# Exploring a minibinder's interface with a thioesterase

A tyrosine on a β-strand is the landmark of this site on a thioesterase from Bacilli. Around it lie more strand residues, a helical phenylalanine and serine, and loops carrying both positive and negative charge. The binder is a 65-residue miniprotein that faces the site mainly with its first and third helices.

Target sequence: MEANEIEVYVRFSETDAAGHVNNTSYFLYLEEARTRFFNRNLRLDFNGTEGLSLNNFILASTKCDYISQAYAGEILKVNTTVSHIGNKSFTFNHVITHADTNKVVVRATATMVSFNYSRQQSQPIPEEIRIYLQRNLVIEGK

Starting binder: GLNAEEMYRLYLRIVRREDDPAFRARFFAHLEARGVGPDDRVTFAEADDLFAEFARAEYARRRAQ

Computed backbone of the complex, before any changes:
């Protein structure tokens, strides 16, 4: 089990009448994966200060490419990596695979923007978080 | 609400699996471990949660073999 990987059970309620996972359900799996990424990687830094957490980031955009189908009762794996780090934003890369076969189901990205809610504006990624994102950066080969 | 037998039969349909005594025994043991006896009734949402937990346990068991 990879450090930045979660397992998801496909619920019957998450499928359409044809038995395939609804496209919107994949966004929920991806959101869970991002939440788990932050919780596992940033939880220890909240002591006594304004939070360095997912709450300081806004999902600005996301893209899903639907590669193959998944069905109720199946176990999926969601792998999450950091693929790009900018001044005020960073990008997650997500891959959803069937747990038993490793067949790709979804490839996705999500752009997160560092945001200061007190000032109601975007801000540079805090240095502590930037260092952590850099440790998790995976640059796709050419 | 769904009782244990109804849950088991629904789960078999969801995962497209034939009934077999060992699988049945593990499913019912799963329910008992969580305080759900044969005559207890649960909501569909509760059943869905029980299904998810069982499926994860079954996946873990297969990987350990």
């Amino acid at each position: 089990m990879e450090a930045n990987e979660i397992e998801v059970y496909v619920r019957f309620s998450e499928t359409d009448a044809a038995g395939h996972v609804n496209n919107t359900s994949y966004f929920l799996y991806l959101e869970e994966a991002r939440t788990r990424f932050f919780n596992r990687n940033l939880r220890l830094d909240f002591n006594g200060t304004e939070g360095l957490s997912l709450n300081n980031f806004i999902l600005a955009s996301t893209k899903c490419d639907y590669i193959s189908q998944a069905y109720a009762g199946e176990i999926l794996k969601v792998n999450t990596t950091v693929s790009h780090i900018g001044n005020k934003s960073f990008t997650f890369n997500h891959v959803i695979t069937h747990a038993d076969t490793n067949k790709v189901v979804v490839r996705a990205t999500a752009t997160m923007v560092s945001f200061n809610y007190s000032r109601q504006q975007s801000q540079p990624i805090p240095e502590e978080i930037r260092i952590y994102l850099q440790r998790n950066l995976v640059i796709e080969g050419k | 609400g769904l009782n244990a037998e109804e849950m088991y039969r629904l789960y078999l349909r969801i995962v497209r699996r034939e009934d077999d005594p060992a699988f049945r025994a593990r499913f019912f043991a799963h329910l008992e471990a969580r305080g759900v006896g044969p005559d207890d009734r649960v909501t569909f949402a509760e059943a869905d949660d029980l299904f998810a937990e069982f499926a994860r346990a079954e996946y873990a068991r297969r990987r350990a073999q």

Each variant is made from the best design so far and compared with it. All structures and outcomes here reflect a computational model's view of the interface, not laboratory measurements.

## R56K

What happens to binding in the R56K variant?

Prediction: It likely goes up. In binder helix 3, arginine only grazes target E7, V8, Y9 and I75. Lysine keeps the positive charge and makes a hydrogen bond to the backbone of target E7, so its shorter side chain may fit better against this strand. R56K is carried forward.

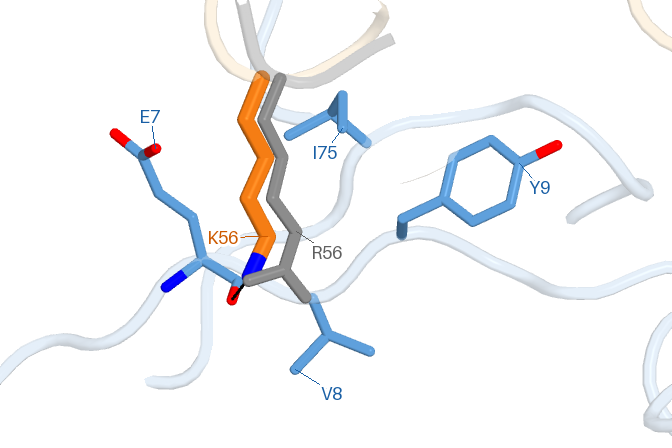
R56K beside target E7, V8, Y9 and I75, with the old side chain gray, the new one orange and target residues blue. Throughout, dashed lines are the polar contacts of just the one model drawn; a bond that most other predictions lack is treated as absent in the text.

## F51L

What does F51L do to binding?

Prediction: It weakens binding. Binder F51, in helix 3, rests against target Y9. With leucine, the model cannot place the binder with confidence, which suggests that a smaller aliphatic group is a poor substitute for a ring beside this tyrosine. F51 stays.

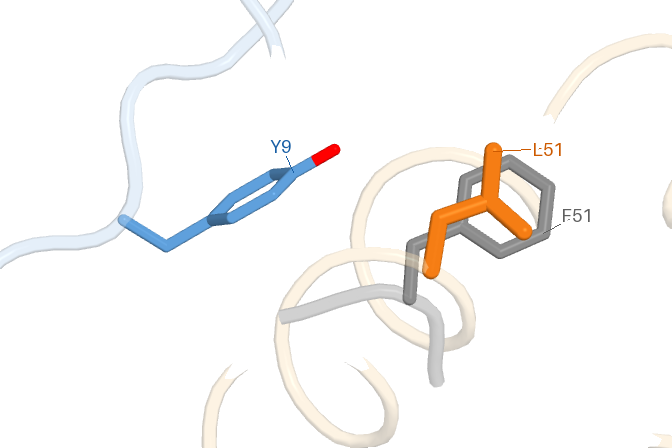
F51L beside target Y9.

## D48E

Is D48E a neutral change as far as binding goes?

Prediction: No, it's beneficial. The aspartate in binder helix 3 lies against target R11 and forms a salt bridge with it. Glutamate keeps the packing but trades the bridge for hydrogen bonds to the backbone of target F12 and S13 and to the S13 side chain. Binder F44 also gains contact with target F12. The extra methylene probably brings the carboxylate within reach of these donors. D48E is kept.

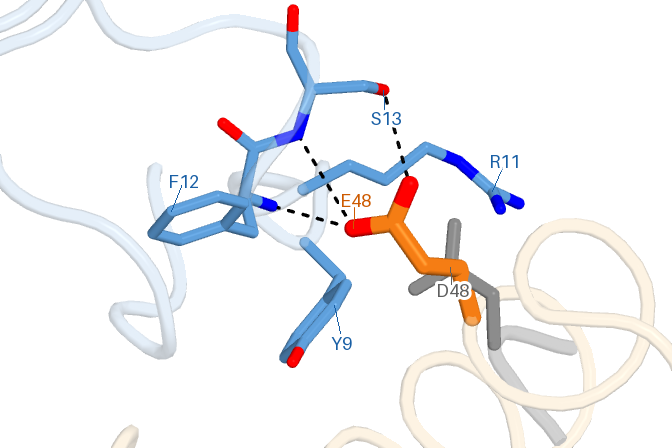
D48E with target Y9, R11, F12 and S13.

## D49Y

Does D49Y hurt binding?

Prediction: Yes, it hurts. Binder D49, in helix 3, forms a salt bridge with target R11, whereas tyrosine hardly meets that arginine. Losing the charge pair is the likely cost, and D49 remains.

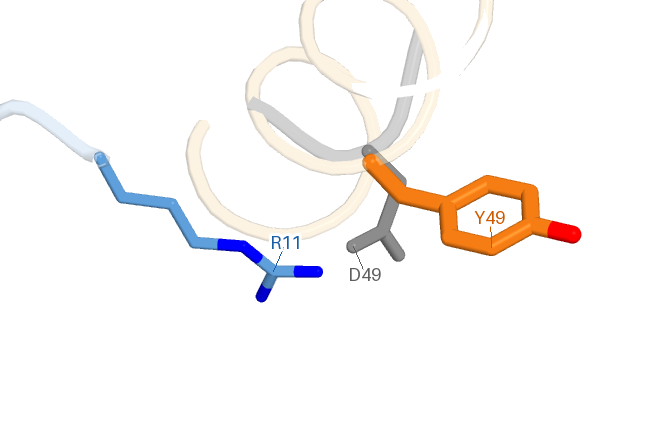
D49Y next to target R11.

## Y11W

What happens to binding in the Y11W variant?

Prediction: It likely goes down. In binder helix 1, Y11 only brushes target Y9. Tryptophan settles against target Y9 and G73, but binder R16 loses its hydrogen bond to the backbone of target A72. The larger ring may buy its contacts by disturbing the binder's nearby loop. The mutation is dropped.

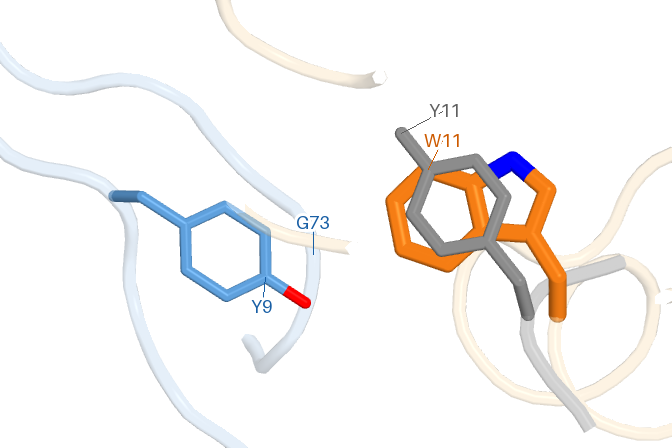
Y11W with target Y9 and G73.

## E48T

What does E48T do to binding?

Prediction: It weakens binding sharply. Binder E48 hydrogen-bonds to target F12 and S13, and with threonine no reliable binding arrangement emerges. Short, branched and uncharged, threonine probably cannot reproduce those bonds. E48 stays.

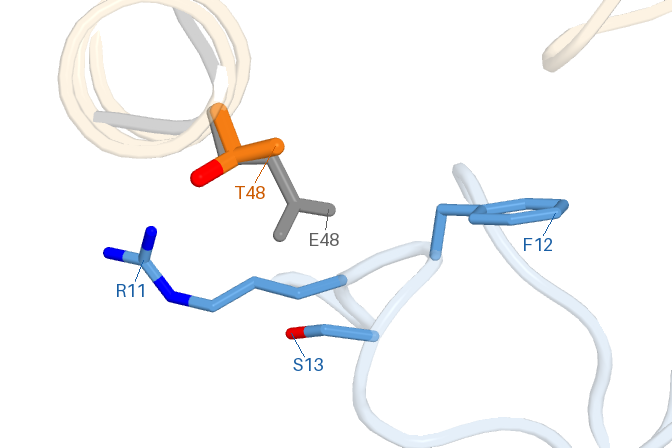
E48T, laid onto the earlier design's pose, with target R11, F12 and S13.

## A55I

Is A55I neutral for binding?

Prediction: No, it's highly detrimental. The methyl group of binder A55, in helix 3, sits against target Y9. Isoleucine leaves the binder's placement uncertain. A larger hydrophobic group can bury more surface, but only if there is room, and here there seems to be little. A55 is retained.

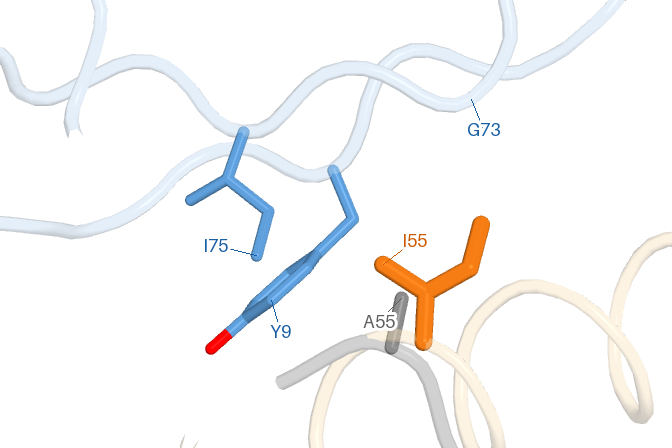
A55I among target Y9, G73 and I75.

## A45G

Does A45G hurt binding?

Prediction: No, binding is essentially unchanged. At this position in binder helix 3, alanine and glycine both make only glancing contact with target R11, so the methyl group appears to add little. The best design so far keeps A45.

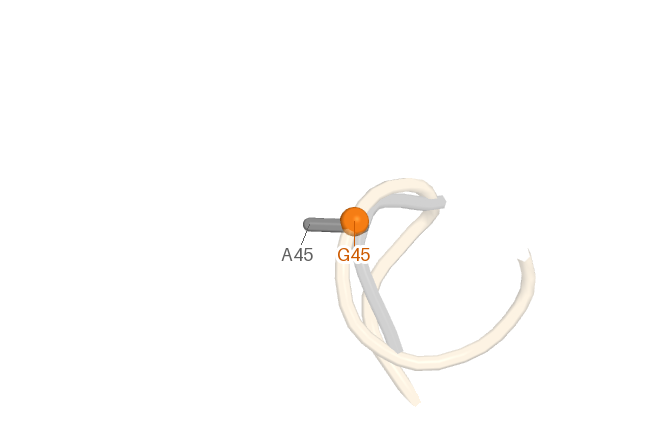
A45G, with no target residue close enough to be drawn.

## R63M

What happens to binding in the R63M variant?

Prediction: It likely stays put. Binder R63, near the end of helix 3, forms a salt bridge with target E7, while methionine finds no lasting partner. Salt bridges at the rim of an interface compete with water and can be worth little, which may be the case here. R63M is not adopted.

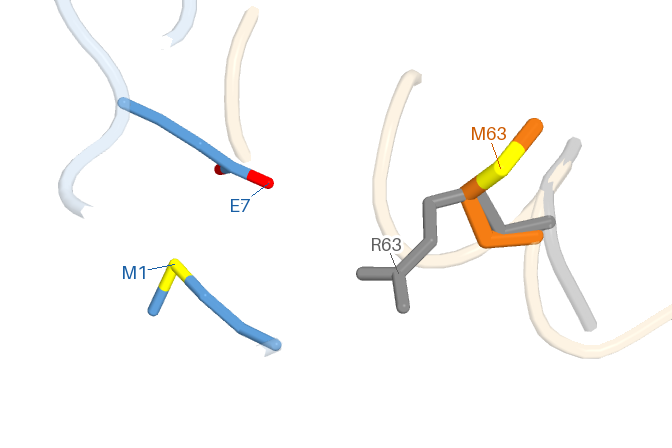
R63M with target M1 and E7.

## E48R

What does E48R do to binding?

Prediction: It greatly weakens binding. Binder E48 accepts hydrogen bonds from target F12 and S13, but the arginine variant has no convincing docked position. Arginine is a donor rather than an acceptor, and its positive charge may also repel target R11. Glutamate remains.

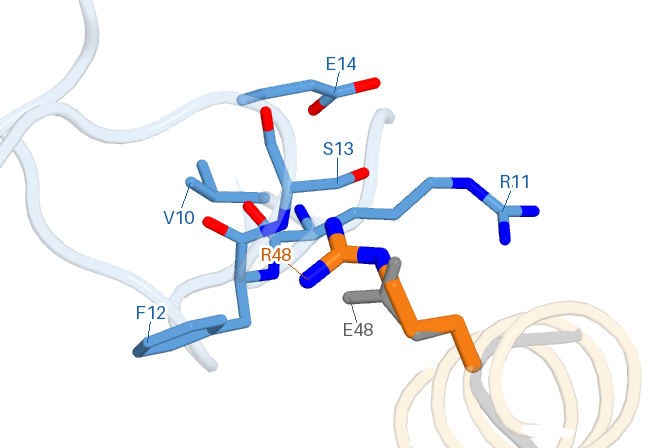
E48R, overlaid on the earlier design's pose, with target V10, R11, F12, S13 and E14.

## L10F

Is L10F a neutral change for binding?

Prediction: No, it's beneficial. In binder helix 1, leucine makes no consistent contact with the target, whereas phenylalanine reaches target F12. Bringing the two rings together plausibly buries more hydrophobic surface. L10F joins the best design so far.

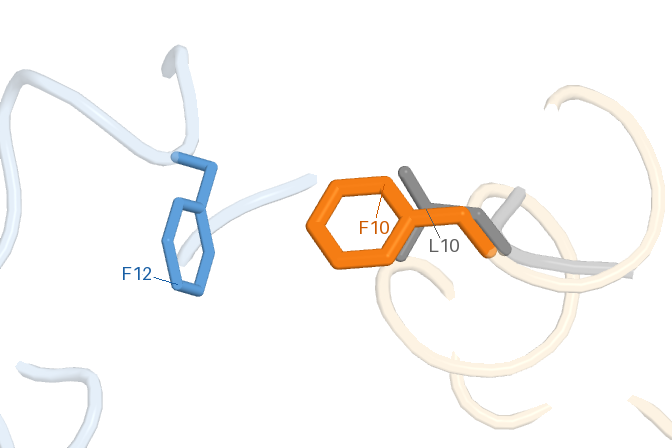
L10F beside target F12.

## Y59R

Does Y59R hurt binding?

Prediction: No, binding is about the same. Binder Y59, in helix 3, lies against target E7, I75 and A99 and hydrogen-bonds to the A99 backbone. Arginine preserves the I75 and A99 contacts and forms salt bridges with target E7 and D100.

Elsewhere, binder K56 shifts its packing from target V8 to E7, binder V15 leaves target G73, and binder R16 loses its salt bridge to target E74. Gains and losses appear to cancel, and Y59 stays.

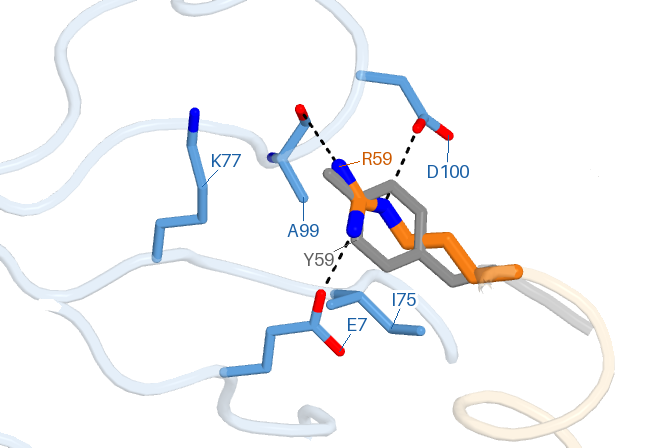
Y59R with target E7, I75, K77, A99 and D100.

## K56L

What happens to binding in the K56L variant?

Prediction: It likely goes up. Binder K56 touches target V8 and hydrogen-bonds to the backbone of target E7. Leucine instead nestles against target E7 and I75. This compact nonpolar contact seems to outweigh the loss of both lysine's hydrogen bond and the one from binder Y59 to the target A99 backbone. K56L is carried forward.

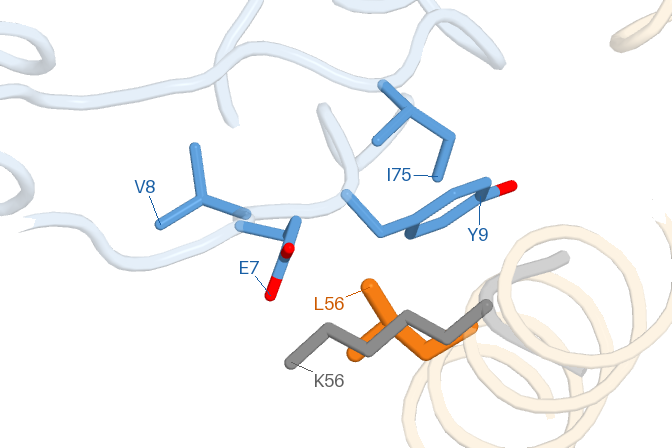
K56L among target E7, V8, Y9 and I75.

## L56Y

What does L56Y do to binding?

Prediction: It weakens binding. Where leucine meets target E7 and I75, tyrosine also covers V8 and Y9 and hydrogen-bonds to the E7 and Y9 backbone. However, binder Y11 loses its packing against target Y9. That loss may matter, though the contacts alone do not clearly explain the decline. L56 remains.

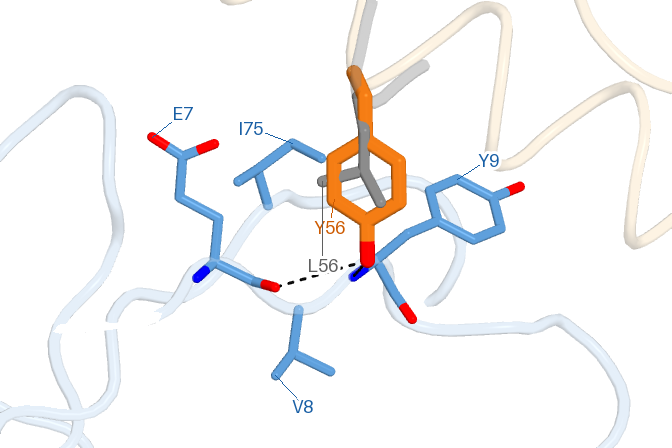
L56Y among target E7, V8, Y9 and I75.

## E48R with binder F10 and L56 in place

Is E48R neutral for binding in this newer design?

Prediction: No, it's severely detrimental. Binder E48 now rests against target R11 and S13 while hydrogen-bonding to F12 and S13. Arginine again leaves the complex without a dependable arrangement, so improved packing elsewhere apparently cannot offset the charge reversal. E48 is kept.

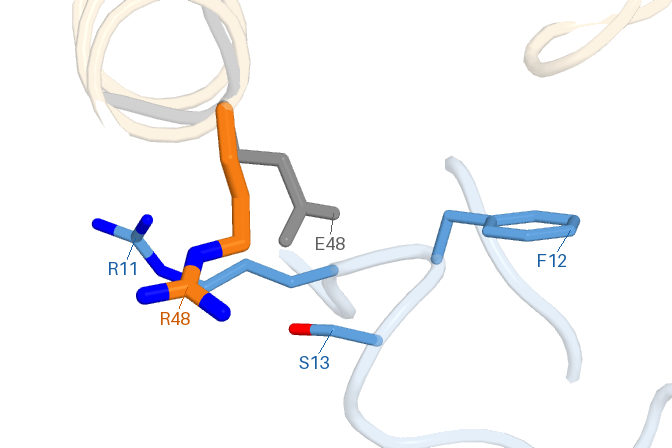
E48R, superimposed on the earlier design's pose, with target R11, F12 and S13.

## A55V

Does A55V hurt binding?

Prediction: Yes, badly. Alanine fits against target Y9, but with valine the model is unsure where the binder sits. Even this modest enlargement may crowd the tyrosine, and β-branched residues are also less comfortable in helices. A55 stays.

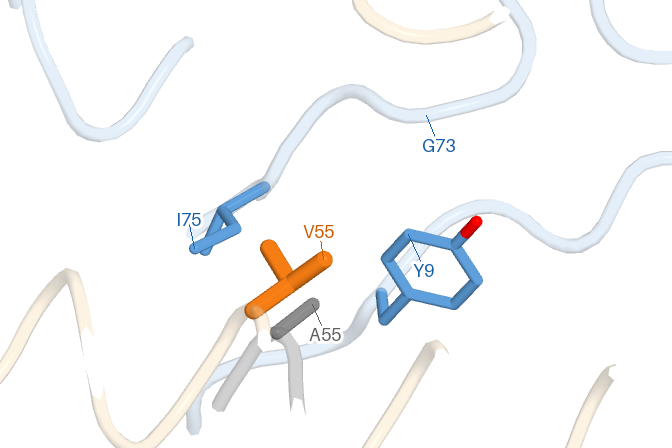
A55V with target Y9, G73 and I75.

## A55Q

What happens to binding in the A55Q variant?

Prediction: It likely drops steeply. Glutamine keeps alanine's contact with target Y9, reaches target I75 and hydrogen-bonds to the target G73 backbone. Yet binder Y11, V15 and L56 lose their packing against target Y9, G73 and E7, respectively. Glutamine has no β-branch, so bulk is the simplest explanation that also covers valine and isoleucine. The mutation is dropped.

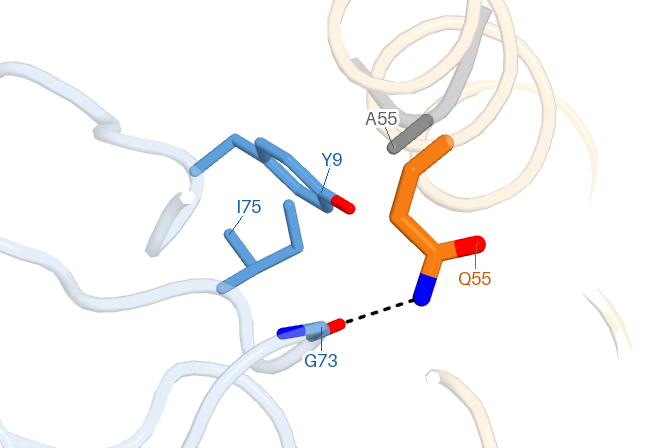
A55Q with target Y9, G73 and I75.

## E48D

What does E48D do to binding?

Prediction: It weakens binding. Aspartate still touches target R11 and hydrogen-bonds to the target S13 side chain, but lacks glutamate's packing on S13 and its bonds to the F12 and S13 backbone. Binder I14 gains contact with target F12, and binder L56 with target V8 and Y9, apparently without making up for the shorter reach. E48 remains.

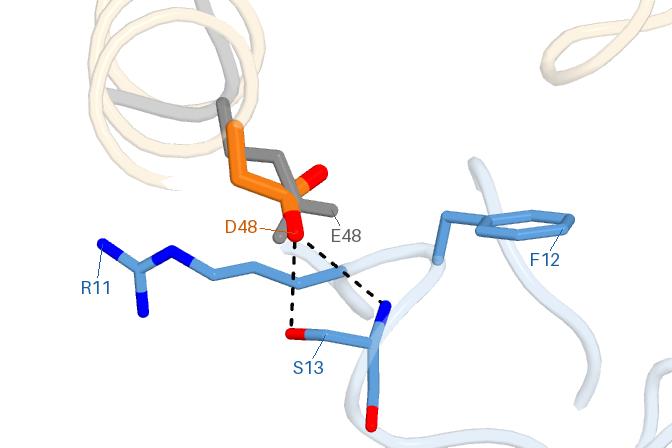
E48D beside target R11, F12 and S13.

## E48M

Is E48M a neutral change as far as binding goes?

Prediction: No, it's strongly detrimental. Methionine has roughly glutamate's reach but no carboxylate to offer target F12 and S13, and the variant yields no trustworthy placement. Length alone seems insufficient, and E48 is retained.

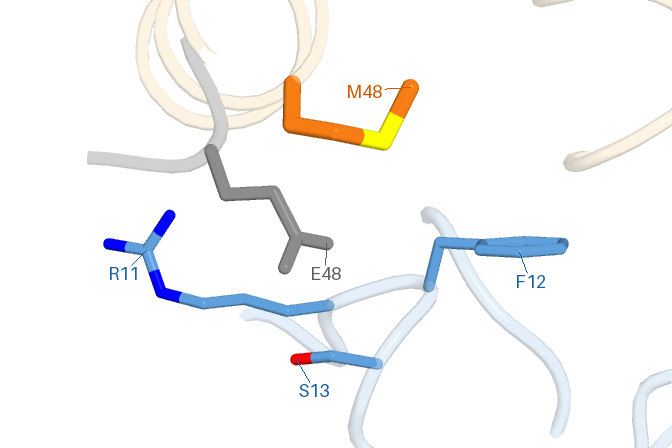
E48M, laid onto the earlier design's pose, with target R11, F12 and S13.

## The resulting design: L10F+D48E+R56L

The best design overall carries L10F+D48E+R56L, with position 56 reaching leucine by way of lysine. It is predicted to bind far better than the starting design, and its interface is modelled with confidence.

Final binder: GLNAEEMYRFYLRIVRREDDPAFRARFFAHLEARGVGPDDRVTFAEAEDLFAEFALAEYARRRAQ

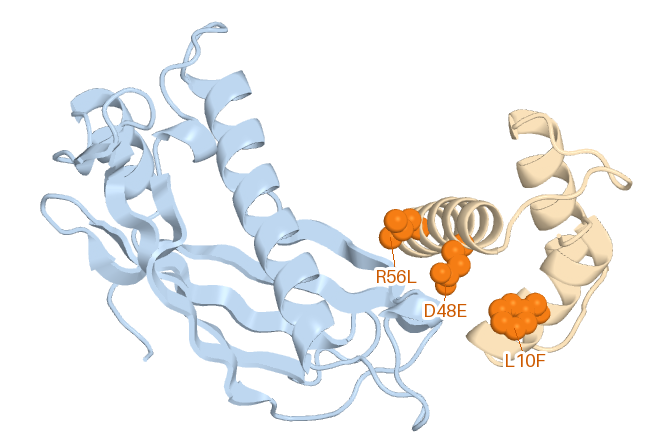
The whole final complex, with the target pale blue, the binder pale orange and the side chains that differ from the start as orange spheres.

## What this target wants from a binder

Around target R11, F12 and S13, the predictions favor two acidic side chains. Glutamate at binder position 48 appears to supply both the reach and the carboxylate needed for backbone hydrogen bonds. Aspartate there fares worse, and threonine, methionine and arginine far worse. Binder D49 pairs with target R11, while phenylalanines at binder positions 10 and 44 cover target F12.

Around target Y9, the predictions favor an aromatic ring at binder position 51 and a very small side chain at 55, with binder A52 and Y11 completing the contact. Leucine is the preferred residue of those tried at binder position 56, against target E7 and I75. Binder positions 45, 59 and 63 each tolerate the one substitution tested.

The changes to avoid, by these predictions, are removing the acids at binder positions 48 and 49, replacing the ring at 51 with leucine, enlarging A55, and introducing tryptophan at 11 or tyrosine at 56. A bigger side chain can gain contacts while its neighbours lose theirs, so judge each mutation across the whole interface.